Interviewer: The target is a short-chain dehydrogenase from a Gammaproteobacteria bacterium.

Target sequence: MHIAGKKITLTGATGGIGKALLSLLGSAADIQLIKRDTHGDLVDNLETICLQIQAFDPDIIIHLAGFNEFALSEDQHYNRLIDVNLRIPMEITQRLLPQLKRKKQAQVVFIGSMMGLISMPYYTGYVAAKAGLKGYADSLRRELGATQITITHVVPRAVDTAMNTAQSREVHSLTGVKHDTPESVAQIILNAIKHEKREVRIGFPERLFAIIQSLFPRLIDSGLSKNNRVSEQVLEKRVNQS

Starting minibinder: SEELEILIAVMKELVDKMHEEFGVPEEKRQEAMDALDTGDDEIVWAVADEWVELFLYLMRVNFFGGPNSESY

Backbone model:
Amino acid sequence: MHIAGKKITLTGATGGIGKALLSLLGSAADIQLIKRDTHGDLVDNLETICLQIQAFDPDIIIHLAGFNEFALSEDQHYNRLIDVNLRIPMEITQRLLPQLKRKKQAQVVFIGSMMGLISMPYYTGYVAAKAGLKGYADSLRRELGATQITITHVVPRAVDTAMNTAQSREVHSLTGVKHDTPESVAQIILNAIKHEKREVRIGFPERLFAIIQSLFPRLIDSGLSKNNRVSEQVLEKRVNQS
Amino acid sequence: SEELEILIAVMKELVDKMHEEFGVPEEKRQEAMDALDTGDDEIVWAVADEWVELFLYLMRVNFFGGPNSESY
């Protein structure tokens, strides 16, 4: 889809990727930013936010808003994990579908996660929400197949963030690899929009995990045991510091 | 052995894919390939342990580095 002259609604606009995407879009498109400091929390203000999005009448909706939680399952906030990552994108999309069907071209972009494809411990609510989001996007895409609406599901690579600085240094020390930048991920999203891609993801992790688990389960068990020990130590420090 | 040959083939694909898709440096990829090419049981299993642990770690870290944050 050509971006010039399009109307774009963006949730999660205050995050690093949202800021980078706004920078890439520049003045080429008419952009509605849904931000917490202006519109309030998505969960608490959903009806008002939907009305404002409907009034704006976008060609493209990009669901970047998200919430992740690294904790023991009994300590996770499942309602918020499901609401922000799954229910809110679904309800906004549902509310806007009649208008989008009347557009010459329309697009809805969902940001998935590798954790929605490969389940990891200590992220149980996030895993559930992101797996559900993929199922929703795939089902909706098939339903809308005869329409001019494109449904795009993007699974981003690892991103270097302030929250991930210690992990970023550890990854670099082990591999010489740095996490992607917010700008790199934003470019991937923009490219997916321009080319109307169905899904952007790295397919090998899911396939290779299944193969290794089937043939060499002790490699998976050993690798998970090492990662779990580090995760448990971090969670113990958080509890002792509370 | 057949098990070792299968392990070598699977690890070569993993190492290549991590280079291609995660940008692991060519030098580190080649080091792993050279080690796998020895066919030495202890060397091959040590590479497999290291790279599977790294693979699982990178899968975990992707969730912290994604577009999702509390600051939305």

Designer: All structures and outcomes here are computed predictions, not measurements.

Interviewer: The first trial makes Lys17Glu + Pro25Asp + Leu56Phe + Tyr57Met in the binder. What happens?

Designer: The calculation disfavors it, so the starting design remains our template, the best so far. In helix 3, Phe56 adds contact with target Met120, but Met57 loses tyrosine's hydrogen bond to the backbone of target Gln167. Helix 1 also loses some packing on target Ile211 and Ile212. The losses may outweigh the gains.

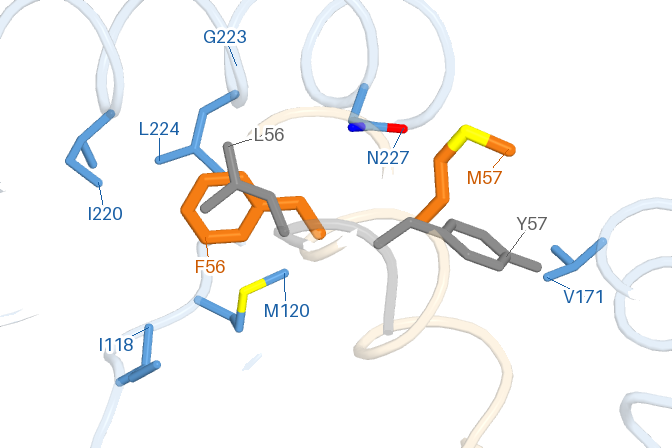
Leu56Phe + Tyr57Met, with old side chains gray, new ones orange, and target residues including Met120 and Val171 blue. The close-ups each come from a single predicted structure, whose polar contacts are dashed; the text follows the consensus of the predictions, so the two can differ.

Interviewer: What about Leu14Ile + Val24Ser + Glu53Lys + Leu54Gln?

Designer: It is disfavored, with no reliable placement on the target. Binder Glu53 forms a salt bridge with target Lys226, which a lysine could repel. Val24Ser and Leu54Gln also make two packing side chains polar.

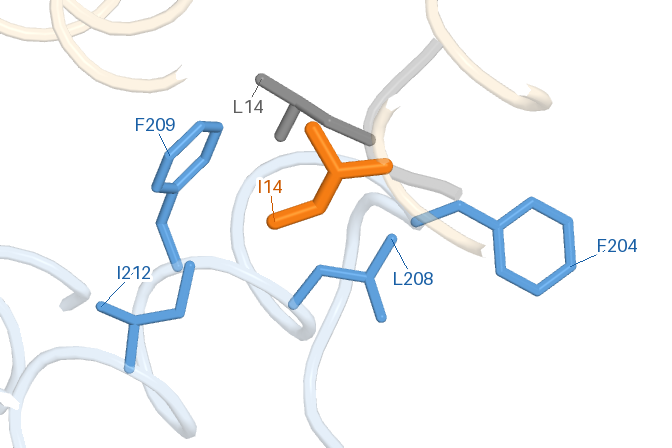
Leu14Ile beside target Phe204, Leu208, Phe209 and Ile212.

Interviewer: And Leu7Val + Ala48Leu + Leu56Phe + Gly65Asp?

Designer: The calculation strongly disfavors it, and the pose is uncertain. Leucine may crowd target Leu219 where the binder's small Ala48 fits, while valine may fall short of target Phe216.

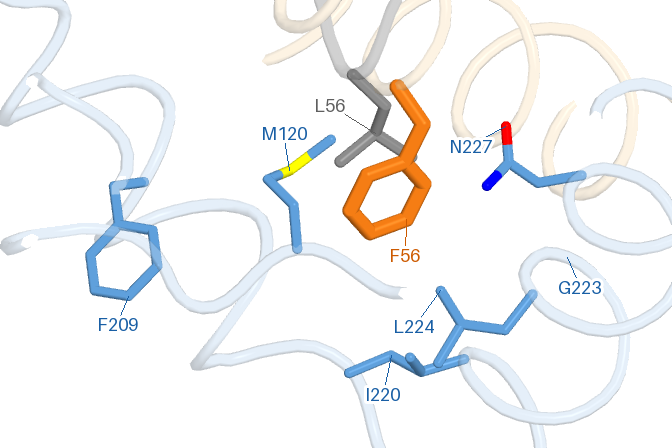
Leu56Phe among target Met120, Phe209, Ile220 and Leu224.

Interviewer: How does Leu56Ile + Phe64Asn fare?

Designer: It is about neutral, and the template stays. Binder Ile56 loses target Phe209, and the loop's Asn64 loses target Tyr123. The pose shifts, however, and binder Phe22 gains packing on target Arg157 and Pro205, which may compensate.

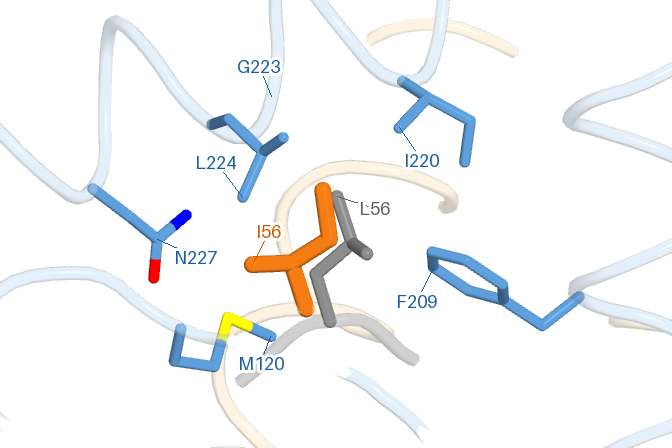
Leu56Ile with target Phe209, Ile220, Gly223 and Leu224.

Interviewer: What comes of Leu7Phe + Leu14Asp + Tyr57Phe + Gly65Gln?

Designer: This trial is strongly disfavored and yields no dependable complex. One plausible cost is Leu14Asp, which puts a charge where helix 1 meets the target's nonpolar Leu208, though no change is isolated.

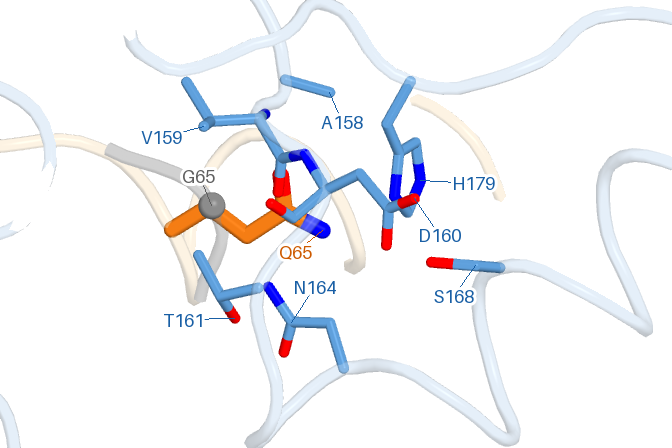
Gly65Gln, laid onto the template's pose, near target Val159 and Thr161.

Interviewer: And Met11Val + Ala48Glu?

Designer: Also strongly disfavored, with no convincing fit. The original side chains rest on target Ile212 and Leu219, respectively. Shortening one and charging the other probably suits that hydrophobic surface poorly.

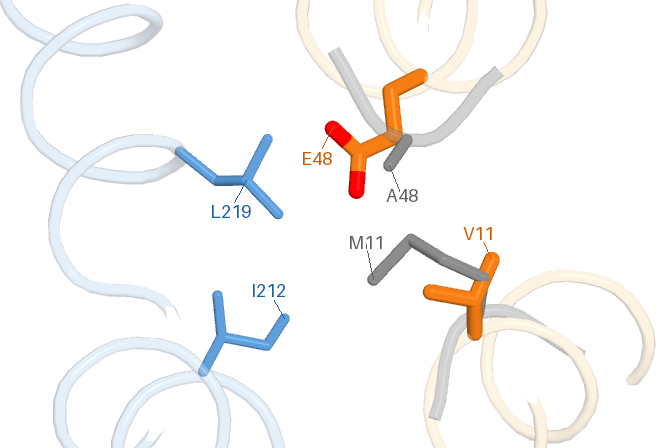
Met11Val + Ala48Glu, laid onto the template's pose, with target Ile212 and Leu219.

Interviewer: What does Met18Glu + Asp49Glu + Arg60Tyr + Asn62Lys do?

Designer: The calculation disfavors it. Binder Tyr60 retains a hydrogen bond to target Ser231, but Glu18 gives up methionine's packing on target Phe204, and Lys62 loses asparagine's hydrogen bond to the backbone of target Ala158. Either loss could matter.

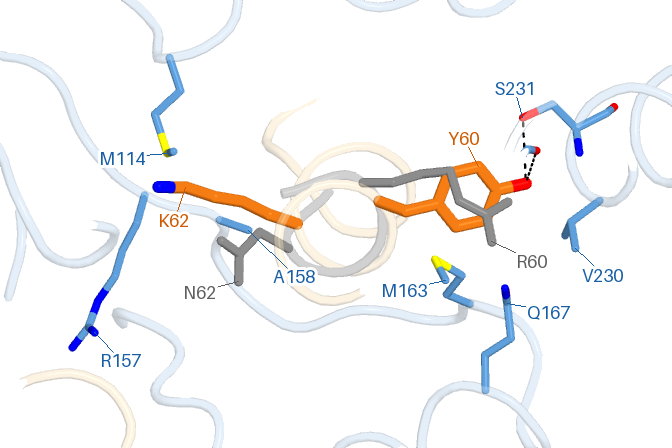
Arg60Tyr + Asn62Lys near target Ala158, Gln167 and Ser231, with the old binder laid onto the new pose.

Interviewer: How about Tyr57Met + Arg60Ala?

Designer: The pair is favored by the calculation and enters the template. Binder Met57 lies against target Glu170 and Val171, without tyrosine's hydrogen bond. Ala60 only grazes target Tyr123 and drops the bond to target Ser231. The contacts do not readily explain the gain, though removing a bulky, charged arginine may ease the fit of helix 3.

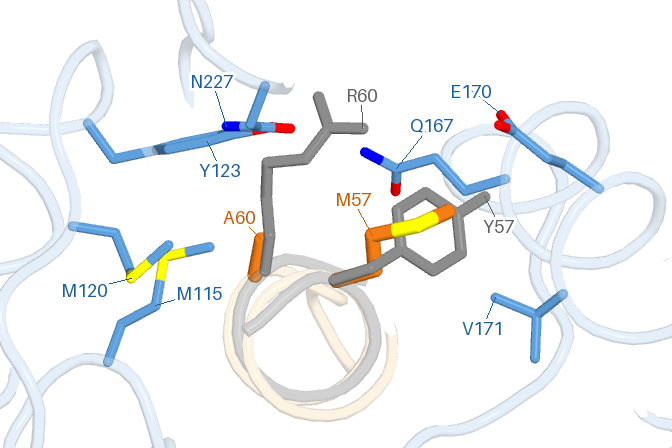
Tyr57Met + Arg60Ala with target Tyr123, Glu170 and Val171.

Interviewer: And Val24Tyr + Phe63Leu?

Designer: That pair is disfavored. In the current template, binder Phe63 lies along the target loop from Pro156 to Val159, whereas leucine meets target Met114 and Ile118. Binder Tyr24 finds no steady partner, so it probably offers little in return.

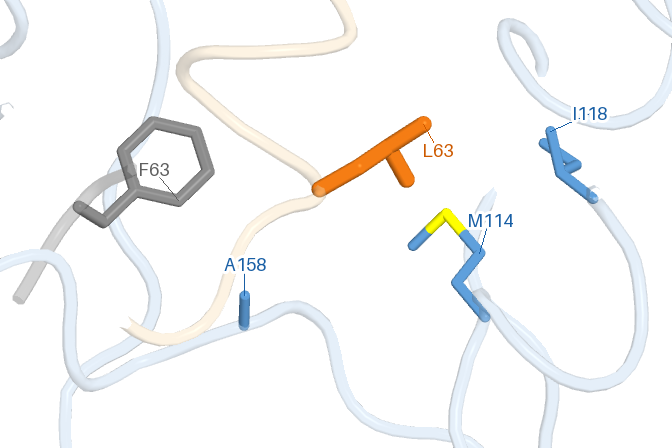
Phe63Leu near target Met114, Ile118 and Ala158, with the old binder laid onto the new pose.

Interviewer: What happens with Asp49His + Val52Phe + Leu56Tyr + Ala60Pro?

Designer: The calculation strongly disfavors it. The new aromatic rings reach more of the target, with Tyr56 hydrogen bonding to target Gln213, but the pose shifts and binder Glu21 loses its backbone bond to target Arg157. Crowding may contribute, as may proline distorting helix 3.

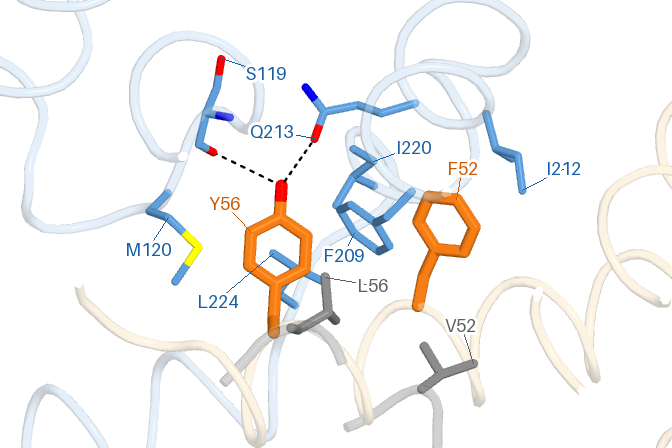
Val52Phe + Leu56Tyr among target Ser119, Phe209, Gln213 and Ile220.

Interviewer: And Lys17Leu + Phe55Asn?

Designer: Strongly disfavored, and the binder's position is unresolved. Binder Lys17 rests on target Phe204, and Phe55 on target Pro205 and Phe209. A small, polar asparagine probably cannot replace the ring against that nonpolar patch.

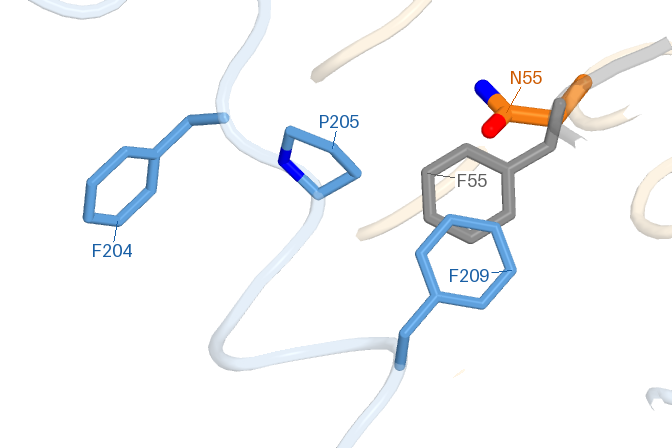
Phe55Asn beside target Phe204, Pro205 and Phe209.

Interviewer: How does Glu21Phe + Asp49His + Leu56Phe + Phe64Gly fare?

Designer: The calculation favors it, making this the template. Binder Phe21 covers target Ile202, Gly203 and Phe204, a plausible home for a ring. His49 hydrogen bonds to target Ser222, Phe56 reaches target Met120, and the Gly64 backbone bonds to target Asn68. Leu56Phe and Asp49His also appear in disfavored trials, so the credit belongs to the combination.

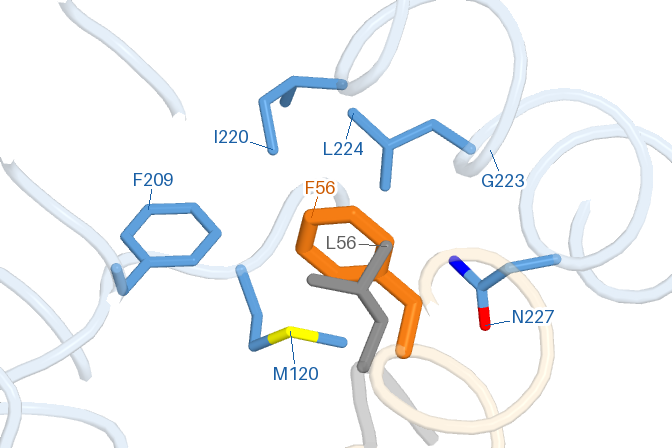
Leu56Phe with target Met120, Phe209, Ile220 and Leu224.

Interviewer: What about Leu14Thr + Lys17Ile + Phe21Tyr + His49Phe?

Designer: It is disfavored. Threonine merely brushes target Phe204, Leu208 and Ile212, where leucine packs, and binder Phe49 cannot make histidine's hydrogen bond to target Ser222. Both losses may contribute.

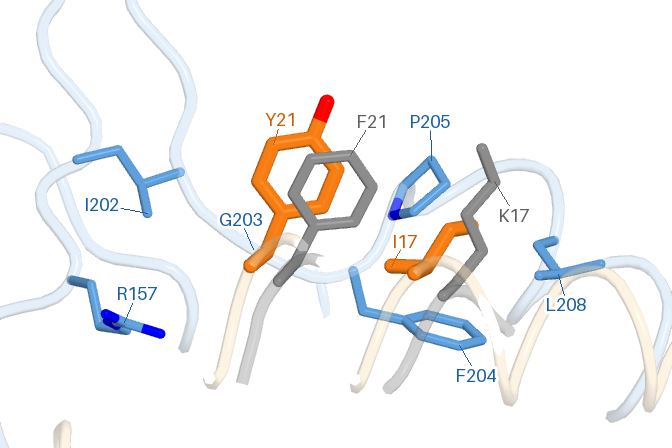
Lys17Ile + Phe21Tyr near target Arg157, Ile202, Phe204 and Pro205.

Interviewer: And Val10Leu + Val24Thr + Met57Tyr + Gly64Phe?

Designer: The calculation strongly disfavors this set and gives no trustworthy pose. Binder positions 57 and 64 regain their starting rings, which may no longer suit the altered interface. Glycine's flexibility might be what lets the loop bond to target Asn68.

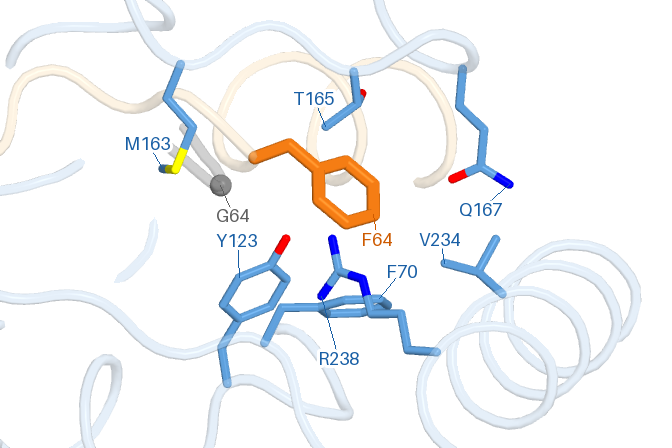
Gly64Phe with target Phe70, Tyr123 and Met163.

Interviewer: What comes of Val10Leu + Glu53Lys + Met59His + Gly66Ala?

Designer: It is disfavored, and the pose moves. Binder His59 meets target Glu206, leaving methionine's hydrophobic site among target Met114, Ile118 and Met120. Lys53 loses contact with target Lys226, consistent with repulsion, and Ala66 loses a backbone bond to target Thr161.

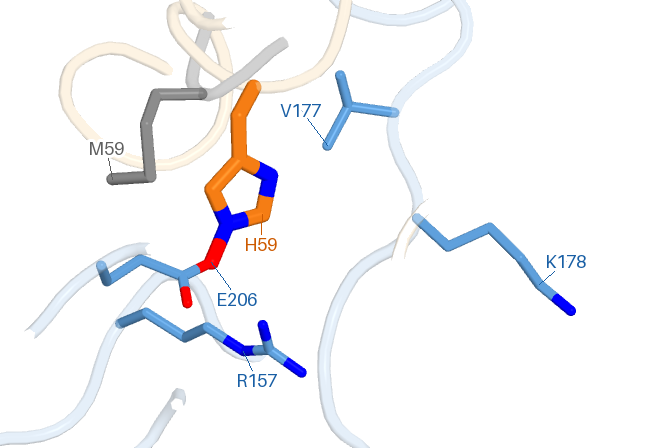
Met59His near target Arg157 and Glu206, with the old binder laid onto the new pose.

Interviewer: How about Pro25Asp + Ala60Met + Val61Ala + Pro67Ala?

Designer: It is neither clearly favored nor disfavored, so the template stands. Binder Met60 gains packing around target Phe70, Met120 and Tyr123, while Ala61 loses target Gln167 and Ser168, and Asp25 loses target Thr175. These effects may cancel.

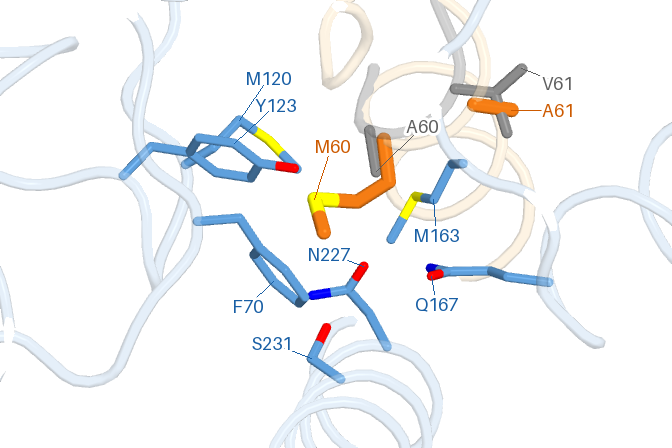
Ala60Met + Val61Ala with target Phe70, Met120, Tyr123 and Gln167.

Interviewer: And Val10Leu + Pro25Asn + Val61Ser + Pro67Thr?

Designer: This set is favored by the calculation and joins the template. The longer binder Leu10 extends from target Ile212 to Ile211 and Phe216. In the binder loop, Asn25 hydrogen bonds to the backbone of target Leu174 through both backbone and side chain. Ser61 stays against target Gln167 and Ser168, while Thr67 makes little contact. The added packing and bonds plausibly help together.

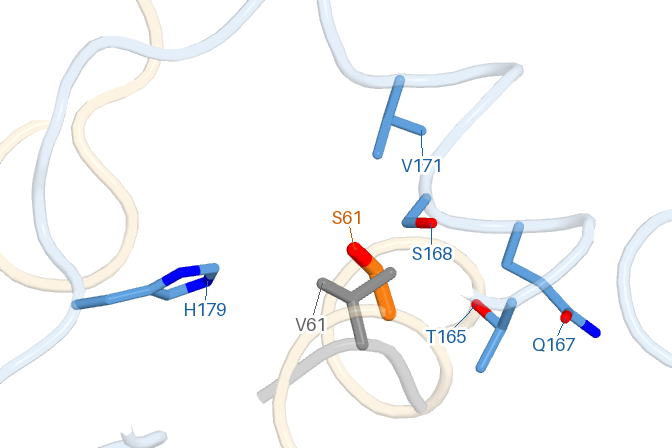
Val61Ser beside target Gln167, Ser168 and Val171.

Interviewer: What does Leu10Phe + Met11Leu do?

Designer: The calculation disfavors it. Binder Phe10 trades target Phe216 for Leu208, and Leu11 loses target Ile212. Binder Glu3 and Ile6 also leave target Phe216, suggesting that the start of helix 1 sits less snugly.

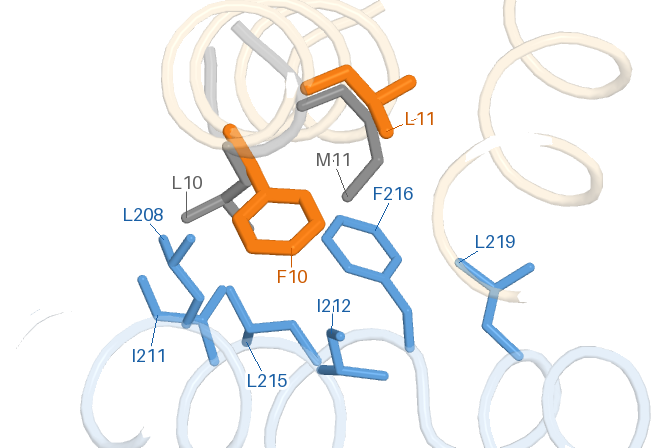
Leu10Phe + Met11Leu with target Leu208, Ile212 and Phe216.

Interviewer: Which design is best overall?

Designer: The template carrying Tyr57Met + Arg60Ala, then Glu21Phe + Asp49His + Leu56Phe + Phe64Gly, then Val10Leu + Pro25Asn + Val61Ser + Pro67Thr. It is strongly favored over the start, and its interface is confidently predicted.

Final sequence: SEELEILIALMKELVDKMHEFFGVNEEKRQEAMDALDTGDDEIVWAVAHEWVELFFMLMASNFGGGTNSESY

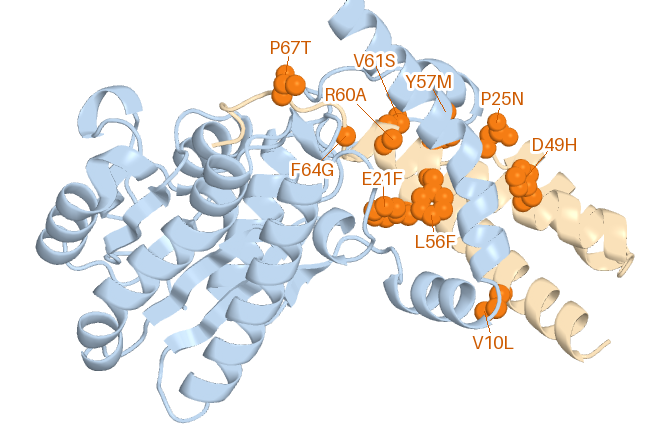
The final complex, with the target pale blue, the binder pale orange, and side chains that differ from the start as orange spheres.

Interviewer: So what does this target want from a binder?

Designer: The predictions favor hydrophobic faces on two helices, although every trial combines changes, so individual preferences are inferences. On binder helix 1, Leu7, Leu10, Met11 and Leu14 cover the patch around target Leu208, Ile212 and Phe216, while Phe21 lies along target Ile202 to Phe204. On helix 3, the binder's aromatic Phe55 and Phe56 meet target Phe209, Met59 and Phe63 meet target Met114, and small Ala48 fits against target Leu219.

Around that core, the favored combinations supply hydrogen bonds, from binder His49 to target Ser222 and from binder Asn25 to target Leu174. They keep binder Glu53 near target Lys226, with flexible methionine at binder position 57 and glycine at 64. Position 60 takes alanine, though methionine appears tolerable.

The predictions argue against combinations that put charges at binder positions 14 or 48, polar side chains at 55 or 59, lysine at 53, or proline within helix 3. Extra bulk is no sure gain, especially when it displaces existing contacts.